The target was the AraC-type arabinose-binding/dimerisation domain-containing protein from Amycolatopsis.

Target sequence: MRTTAHRHGPSETLPANIQEIAAAGDGAPGILWRLREEGRQLDANLVHLPAGERIGTHAEPDLDLLLVVVTGAGKLTTGDDTVDVGPGSLVWLAHGQARAIEAGPEGLSYLTVHRRRPGMRIGLR

Starting nanobody, numbered sequentially: QLQLVESGGGLVQAGGSMRLSCAASRNIYLDTVGWHRQAPGKQRELVAKIFLYATYYADSVKGRFTISRDNTKNTVYLQMNSLKVEDTAVYYCAAQSFSSSDTYWGQGTQVTVSS

Structure prediction before any mutation:
Amino acid sequence: MRTTAHRHGPSETLPANIQEIAAAGDGAPGILWRLREEGRQLDANLVHLPAGERIGTHAEPDLDLLLVVVTGAGKLTTGDDTVDVGPGSLVWLAHGQARAIEAGPEGLSYLTVHRRRPGMRIGLR
Amino acid sequence: QLQLVESGGGLVQAGGSMRLSCAASRNIYLDTVGWHRQAPGKQRELVAKIFLYATYYADSVKGRFTISRDNTKNTVYLQMNSLKVEDTAVYYCAAQSFSSSDTYWGQGTQVTVSS
């Protein structure tokens, strides 16, 4: 029996449970959920990397990033170092730091959080 | 700063085929790119999406629609086969940036399936 007043699905409304959002993703690749609050100073994305998929080496030149593994397991490479990650792994990725991510045989879902870049307002045409 | 331009929509008989294209103004290799549709009086719904080479389809289009990409052209395609009247909608390309929570939308292309 539902006792809460909230009627929105996981993709639109906080507070929410990130593990439930990840499980509800139905194996869909890429961004499963993203922070959409008006006026936000942070951006956040829940990303699913399907089994065996790899995001090759890349960096964010101006964004520090926190990464939290929610489900699954994989490997994170930073510079010359490679570490195994699994649920609850918390990773700091400094701006400019090269990284690559590879999902294990059950896939990998992780949340990223970073500052929202100052930019053009949506709606100016 | 991403612009998306859809093309390929139009009128088609039920049972027919159509291919939609979504051309991006920059490399979208790390973006999650999807096709959404909105029929009159209905909410916009996800039809298919692609991330890297992994794909996802809504149950209503599985086996009939195929999403694909050509990274050298920064373009994502939706091949629609065995079209039904209920596939009639405006089809939108959307991209979700890897480094932002924003979604970038195209202007949409009308697909009309006549019986």

All structures and binding outcomes here were computed, not measured.

The first mutant put serine in place of Ala54 in CDR2, and showed far better predicted binding. Alanine had rested against target Pro29 and Pro50. Serine kept that fit and added a hydrogen bond to target Glu53, against which binder Leu52 now settled too. A hydroxyl probably paid off because it reached the glutamate with little extra bulk. This mutant became the template.

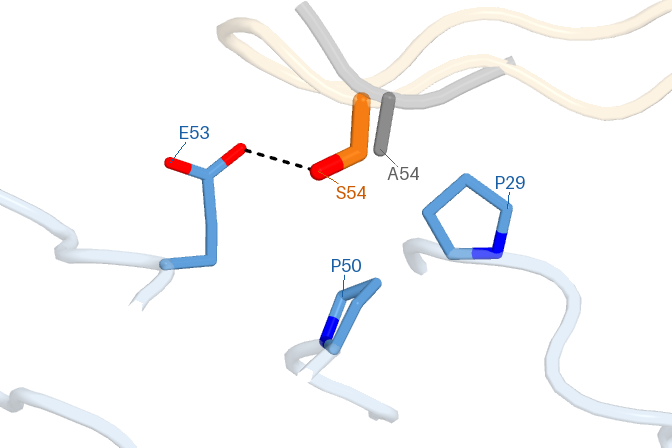
Serine in place of Ala54 beside target Pro29, Pro50 and Glu53, with the old side chain gray, the new one orange and target residues blue. In every panel, a dashed line is a polar contact in that particular model; the text counts only contacts that most of the models share.

Once proline replaced Tyr53 in CDR2 and aspartate replaced Ser99 in CDR3, the binder was expected to grip far more loosely than the template. Tyr53 had hydrogen-bonded through its backbone to target Glu53, while Ser99 had only brushed a patch including target Glu60 and Arg117. The mutant could not be placed reliably. Proline lacks an amide hydrogen and aspartate might repel the glutamate, so either swap was suspect.

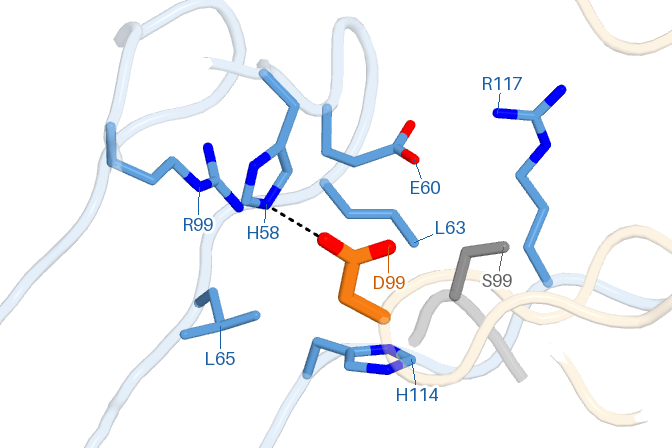
Aspartate in place of Ser99, with target Glu60, Leu63, His114 and Arg117.

With isoleucine in place of Ser54 and glutamine in place of Ser101 in CDR3, the binder fell far short of the template in predicted binding. Ser54 had fitted against the target prolines, and Ser101 had hydrogen-bonded to target Arg40, Asp43 and the Leu35 backbone. No dependable complex emerged. Larger side chains may have crowded either site.

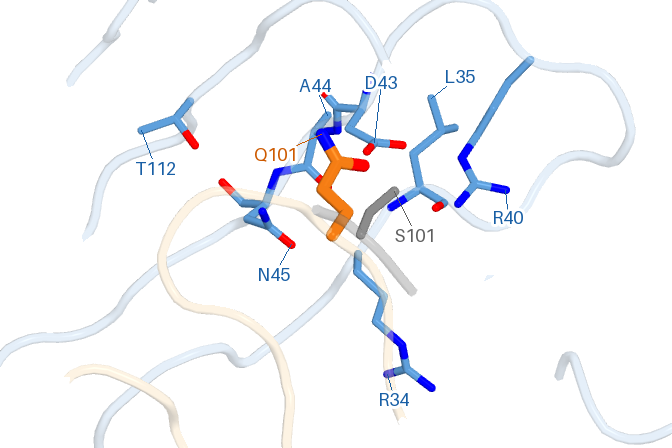
Glutamine in place of Ser101, overlaid on the template's pose near target Arg34, Leu35, Arg40 and Asp43.

As a result of proline in place of Thr55 in CDR2 and glutamate in place of Gln96 in CDR3, predicted affinity was lost. Either residue at position 55 only grazed target Pro29. Gln96 had lain against target Ile31 and Arg34, whereas glutamate formed a salt bridge with target Arg36. The binder shifted, and its Thr32 let go of target Gly30 and Ile31. The new charge pair apparently could not repay that disruption.

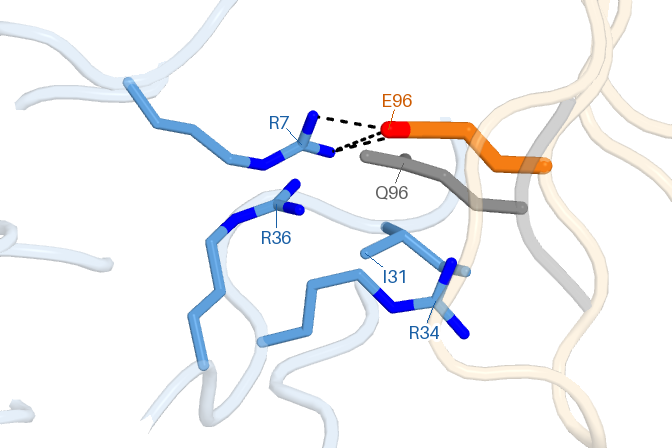
Glutamate in place of Gln96, with target Ile31, Arg34 and Arg36.

Modelled affinity after putting phenylalanine in place of Gln96 was greatly reduced. Glutamine's packing on target Ile31 and Arg34 might have suggested room for a hydrophobic group, but this mutant found no convincing orientation. A rigid ring perhaps could not fit where the slender, flexible amide had.

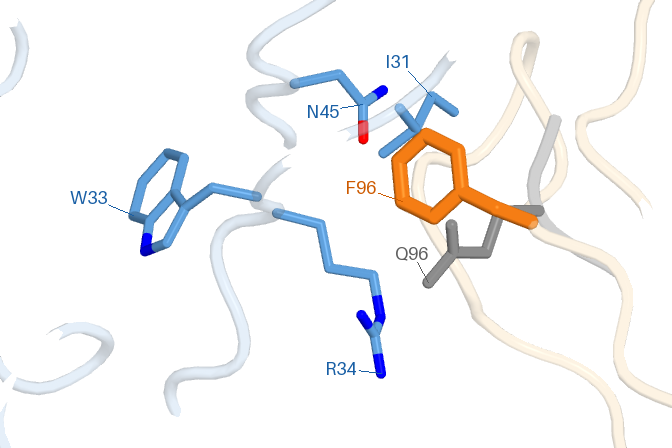
Phenylalanine in place of Gln96, overlaid on the template's pose near target Ile31, Trp33 and Arg34.

In predicted binding, the mutant with arginine in place of Tyr56 in CDR2 was severely impaired. Tyrosine had leaned on Ala28 in a target loop, and arginine's contacts were too uncertain to read. This small nonpolar surface plausibly suited an aromatic ring better than a long, charged side chain.

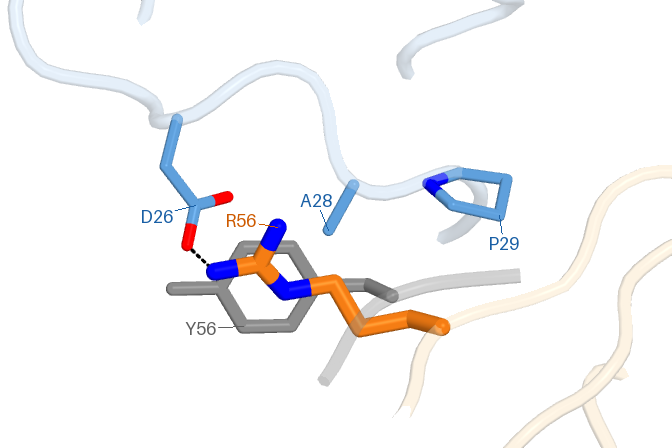
Arginine in place of Tyr56, with target Asp26, Ala28 and Pro29.

The mutant with arginine in place of Tyr53 and aspartate in place of Ser101 showed poorer computed binding. Arginine kept the backbone bond to target Glu53 and added a salt bridge to it. Aspartate paired with target Arg40 and Arg116, but sat close to the like charge of target Asp43, formerly serine's hydrogen-bond partner. Binder Asp102 also lost its bridge to target Arg40, and binder Ser100 its bond to target Asn45. The disturbed CDR3 network seemed the likelier cause, though neither swap was isolated.

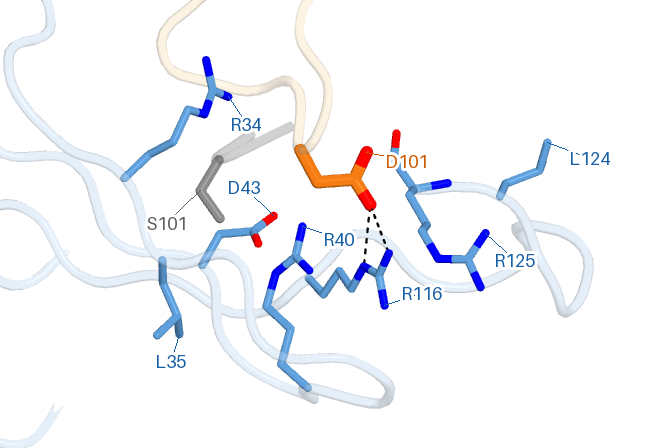
Aspartate in place of Ser101, with target Arg34, Arg40, Asp43 and Arg116.

Once serine stood in place of Tyr53 and valine in place of Phe98 in CDR3, the binder was predicted to hold on more tightly than the template. Serine retained the backbone bond to target Glu53 and added one through its hydroxyl. Valine kept a backbone bond to target Asn45, but gave up phenylalanine's bond to target His114 and its packing on target Val47 and Ile55. Meanwhile, binder Thr32, Phe51 and Ser99 gained contacts with target Ile31, Val47 and Arg117, respectively. Smaller side chains may have let the loops seat better, and both swaps entered the template.

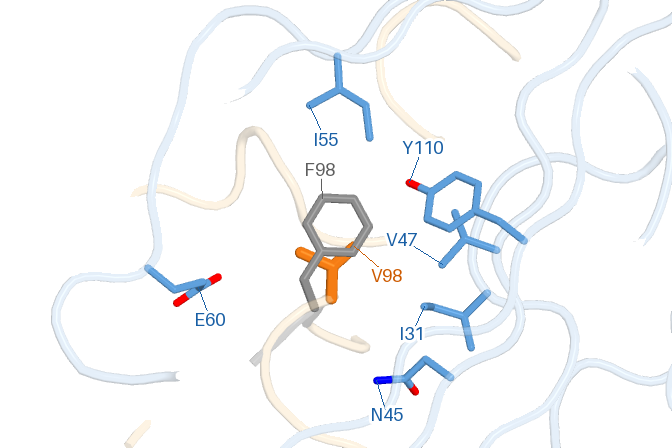
Valine in place of Phe98, with target Asn45, Val47 and Ile55.

With arginine in place of Leu52 in CDR2, the binder roughly matched the new template in predicted binding. Arginine lay along target Glu53 and Ile55 as leucine had, and also hydrogen-bonded to the backbone of target Arg54. The cost of ordering a long, charged side chain may have cancelled that gain. Leucine stayed.

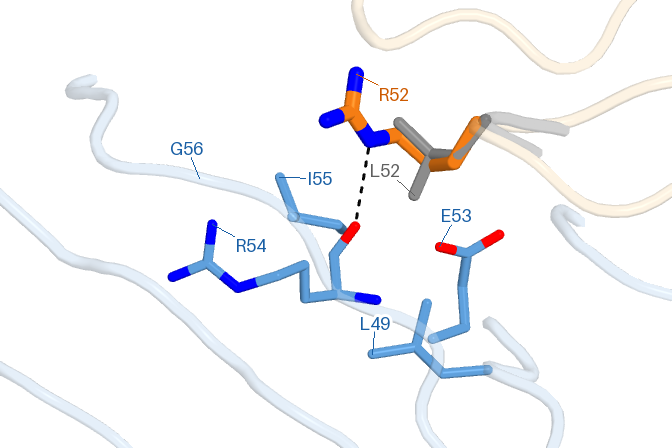
Arginine in place of Leu52, with target Glu53, Arg54 and Ile55.

Putting phenylalanine in place of Tyr29 in CDR1 and threonine in place of Tyr56 cost a great deal of predicted affinity. Tyr29 had only skimmed target Gly56, while Tyr56 had covered target Ala28 and Pro29. The mutant gave no trustworthy pose. Losing the ring at binder position 56 would fit the earlier arginine result there, although Tyr29's missing hydroxyl could have contributed.

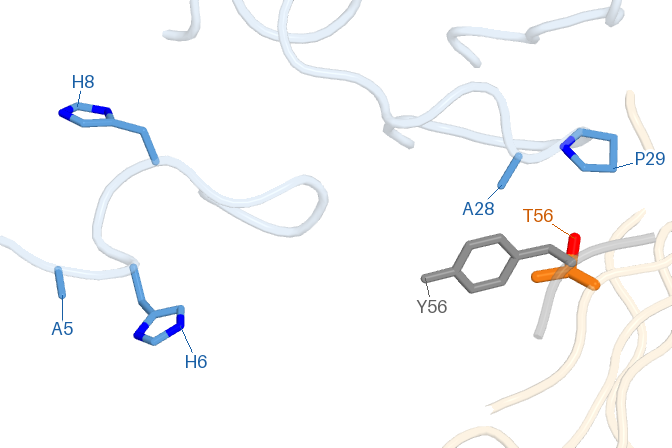
Threonine in place of Tyr56, with target His8, Ala28 and Pro29.

Computed affinity with glutamate in place of Ser101 was essentially unchanged. Serine's bonds to target Arg34, Leu35 and Asp43 gave way to a backbone bond to target Arg40 and packing against target Arg117. Binder Ser97 and Ser99 picked up hydrogen bonds, while some CDR1 and CDR2 packing was lost. It looked like an even trade, and the template kept serine.

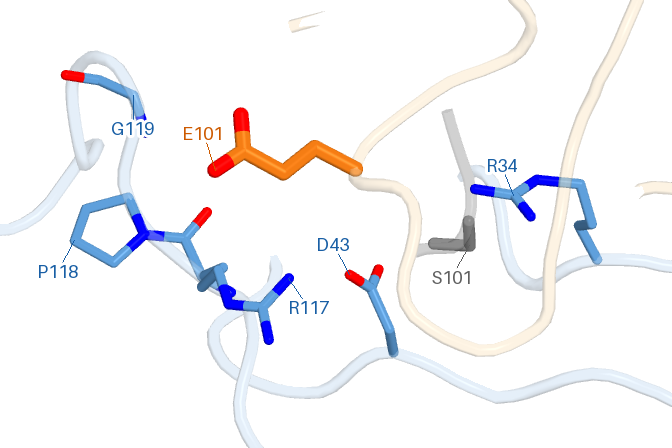
Glutamate in place of Ser101 near target Arg34, Asp43 and Arg117, with the template overlaid on the mutant's pose.

As modelled, binding was badly impaired with asparagine in place of Thr55 and glycine in place of Ser101. Position 55 remained at the fringe of target Pro29, but glycine preserved none of serine's hydrogen bonds. The binder moved, and its Thr32 came away from target Ile31. Unlike glutamate, glycine offered little in exchange and may have slackened CDR3, though a cost from the asparagine could not be excluded.

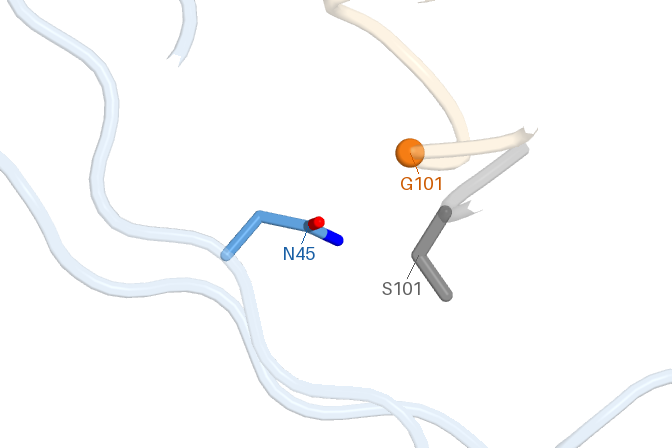
Glycine in place of Ser101 near target Asn45, with the template overlaid on the mutant's pose.

Once glutamine was in place of Leu52, the binder was expected to grip more tightly than the template. Glutamine lay against the same target residues, Glu53 and Ile55, and binder Tyr29 gained a hydrogen bond to the backbone of target Gly56. A neutral amide may have suited this partly polar surface better than leucine or arginine, though its own contacts did not explain the gain. The swap was carried forward.

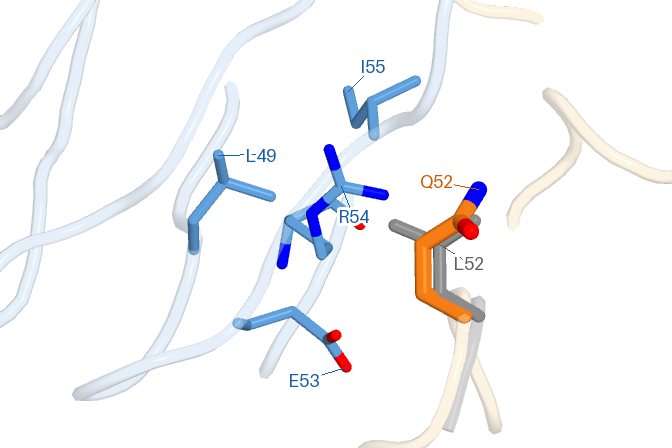
Glutamine in place of Leu52, with target Leu49, Glu53, Arg54 and Ile55.

With glutamines in place of both Ser97 and Asp102 in CDR3, the binder was predicted to underperform the template. Position 97 hardly met the target in either form. Asp102 had formed a salt bridge with target Arg40, whereas glutamine made a backbone bond to target Arg34. Binder Ser100 and Ser101 also lost bonds to target Asn45 and Leu35, respectively. Removing the charge may have unsettled this stretch, but the two swaps were not separated.

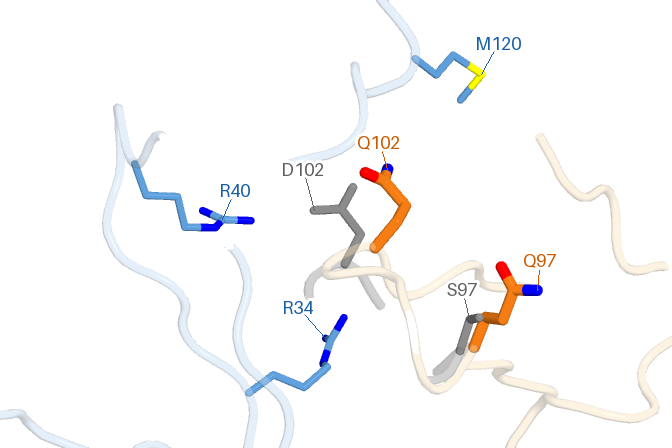
Glutamines in place of Asp102 and Ser97, with target Arg34, Arg40 and Met120.

As a result of aspartate in place of Ser99, this time alone, predicted affinity was neither gained nor lost. Serine's backbone bond to target Arg117 gave way to a salt bridge, probably offset by repulsion from nearby target Glu60. Serine was retained. In hindsight, proline at binder position 53 looked the likelier problem in the earlier pair, although the template had since changed.

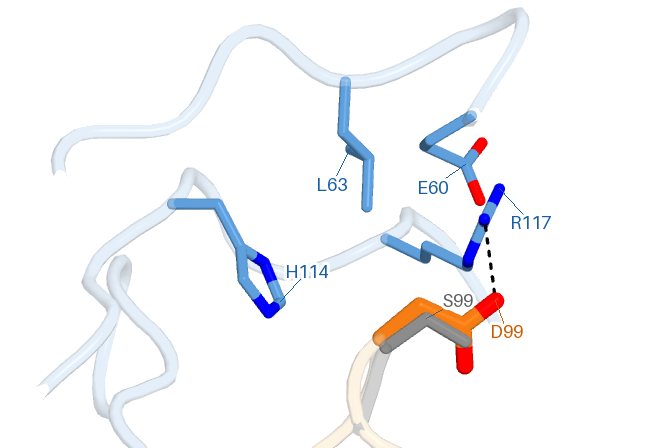
Aspartate in place of Ser99, with target Glu60, Leu63, His114 and Arg117.

Predicted affinity after placing asparagine at Leu30 in CDR1 was reduced. Leucine had rested on target His58, which asparagine scarcely reached, and neighbouring binder Tyr29 lost its bond to target Gly56. The nonpolar side chain probably helped hold CDR1 against this target loop.

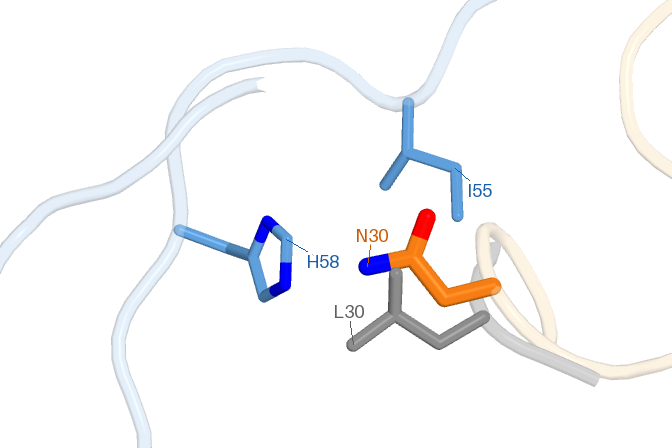
Asparagine in place of Leu30, with target Ile55 and His58.

In computed binding, the mutant with phenylalanine in place of Tyr104, at the end of CDR3, was about unchanged. Neither ring made lasting contact with the target, so the hydroxyl presumably had little to contribute. The swap was not kept.

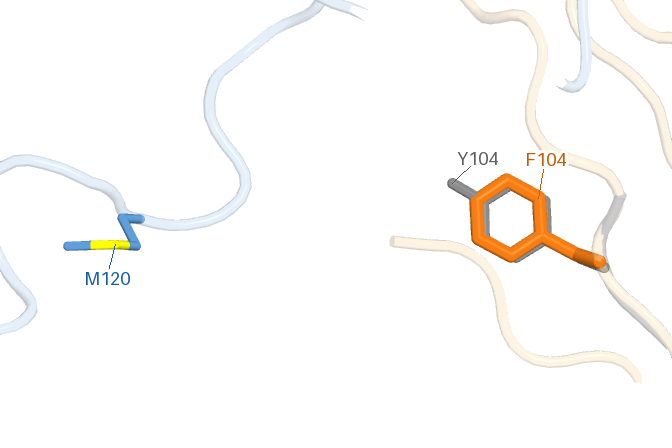
Phenylalanine in place of Tyr104, with target Met120.

The mutant with arginine in place of Ser53 showed much the same predicted binding as the template. The backbone bond to target Glu53 persisted, and a salt bridge replaced the hydroxyl's hydrogen bond. The two ways of engaging the glutamate seemed equivalent, and serine stayed. This also cast more suspicion on Asp101 in the earlier mutant that paired it with arginine here.

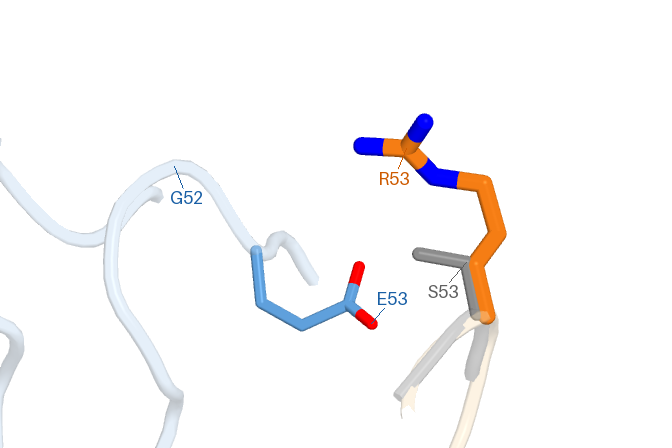
Arginine in place of Ser53, with target Gly52 and Glu53.

The best design overall carried glutamine in place of Leu52, serines in place of Tyr53 and Ala54, and valine in place of Phe98. Its interface was modelled with confidence, and its predicted binding was far better than that of the starting nanobody.

Final sequence: QLQLVESGGGLVQAGGSMRLSCAASRNIYLDTVGWHRQAPGKQRELVAKIFQSSTYYADSVKGRFTISRDNTKNTVYLQMNSLKVEDTAVYYCAAQSVSSSDTYWGQGTQVTVSS

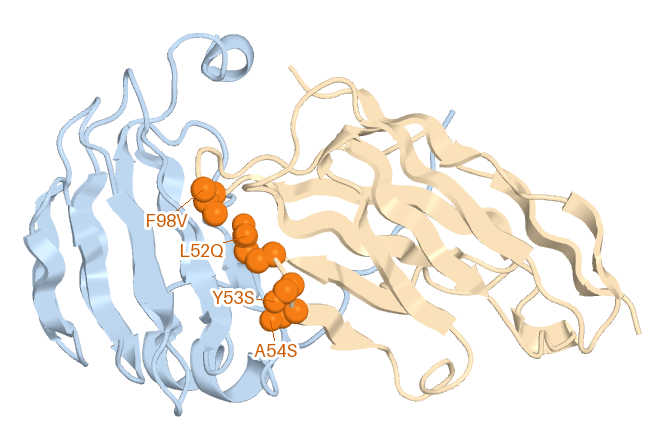
The whole final complex, with the target pale blue, the binder pale orange and side chains that differ from the start as orange spheres.

For this target, the predictions favored a polar CDR2 tip gathered around target Glu53, with glutamine at binder position 52 and serines at 53 and 54, although arginine served about as well at 53. Around that tip, the preferred binder offered nonpolar surfaces: Leu30 against target His58, Phe51 against target Pro29, Leu49 and Ile55, and Tyr56 against target Ala28. Binder Thr32 and Lys49, never varied, held the target backbone around Ile31.

In CDR3, the predictions favored glutamine at 96, valine at 98 (tested only alongside Ser53), serine or glutamate at 101, and aspartate at 102 facing target Arg40. They argued against phenylalanine at 96, asparagine at 30 and loss of the ring at 56. Less certainly, since the evidence came from paired swaps, they also disfavored proline in CDR2 and glycine, glutamine or aspartate at 101. No mutant that added a salt bridge improved predicted binding, and every gain came with neutral side chains and new hydrogen bonds.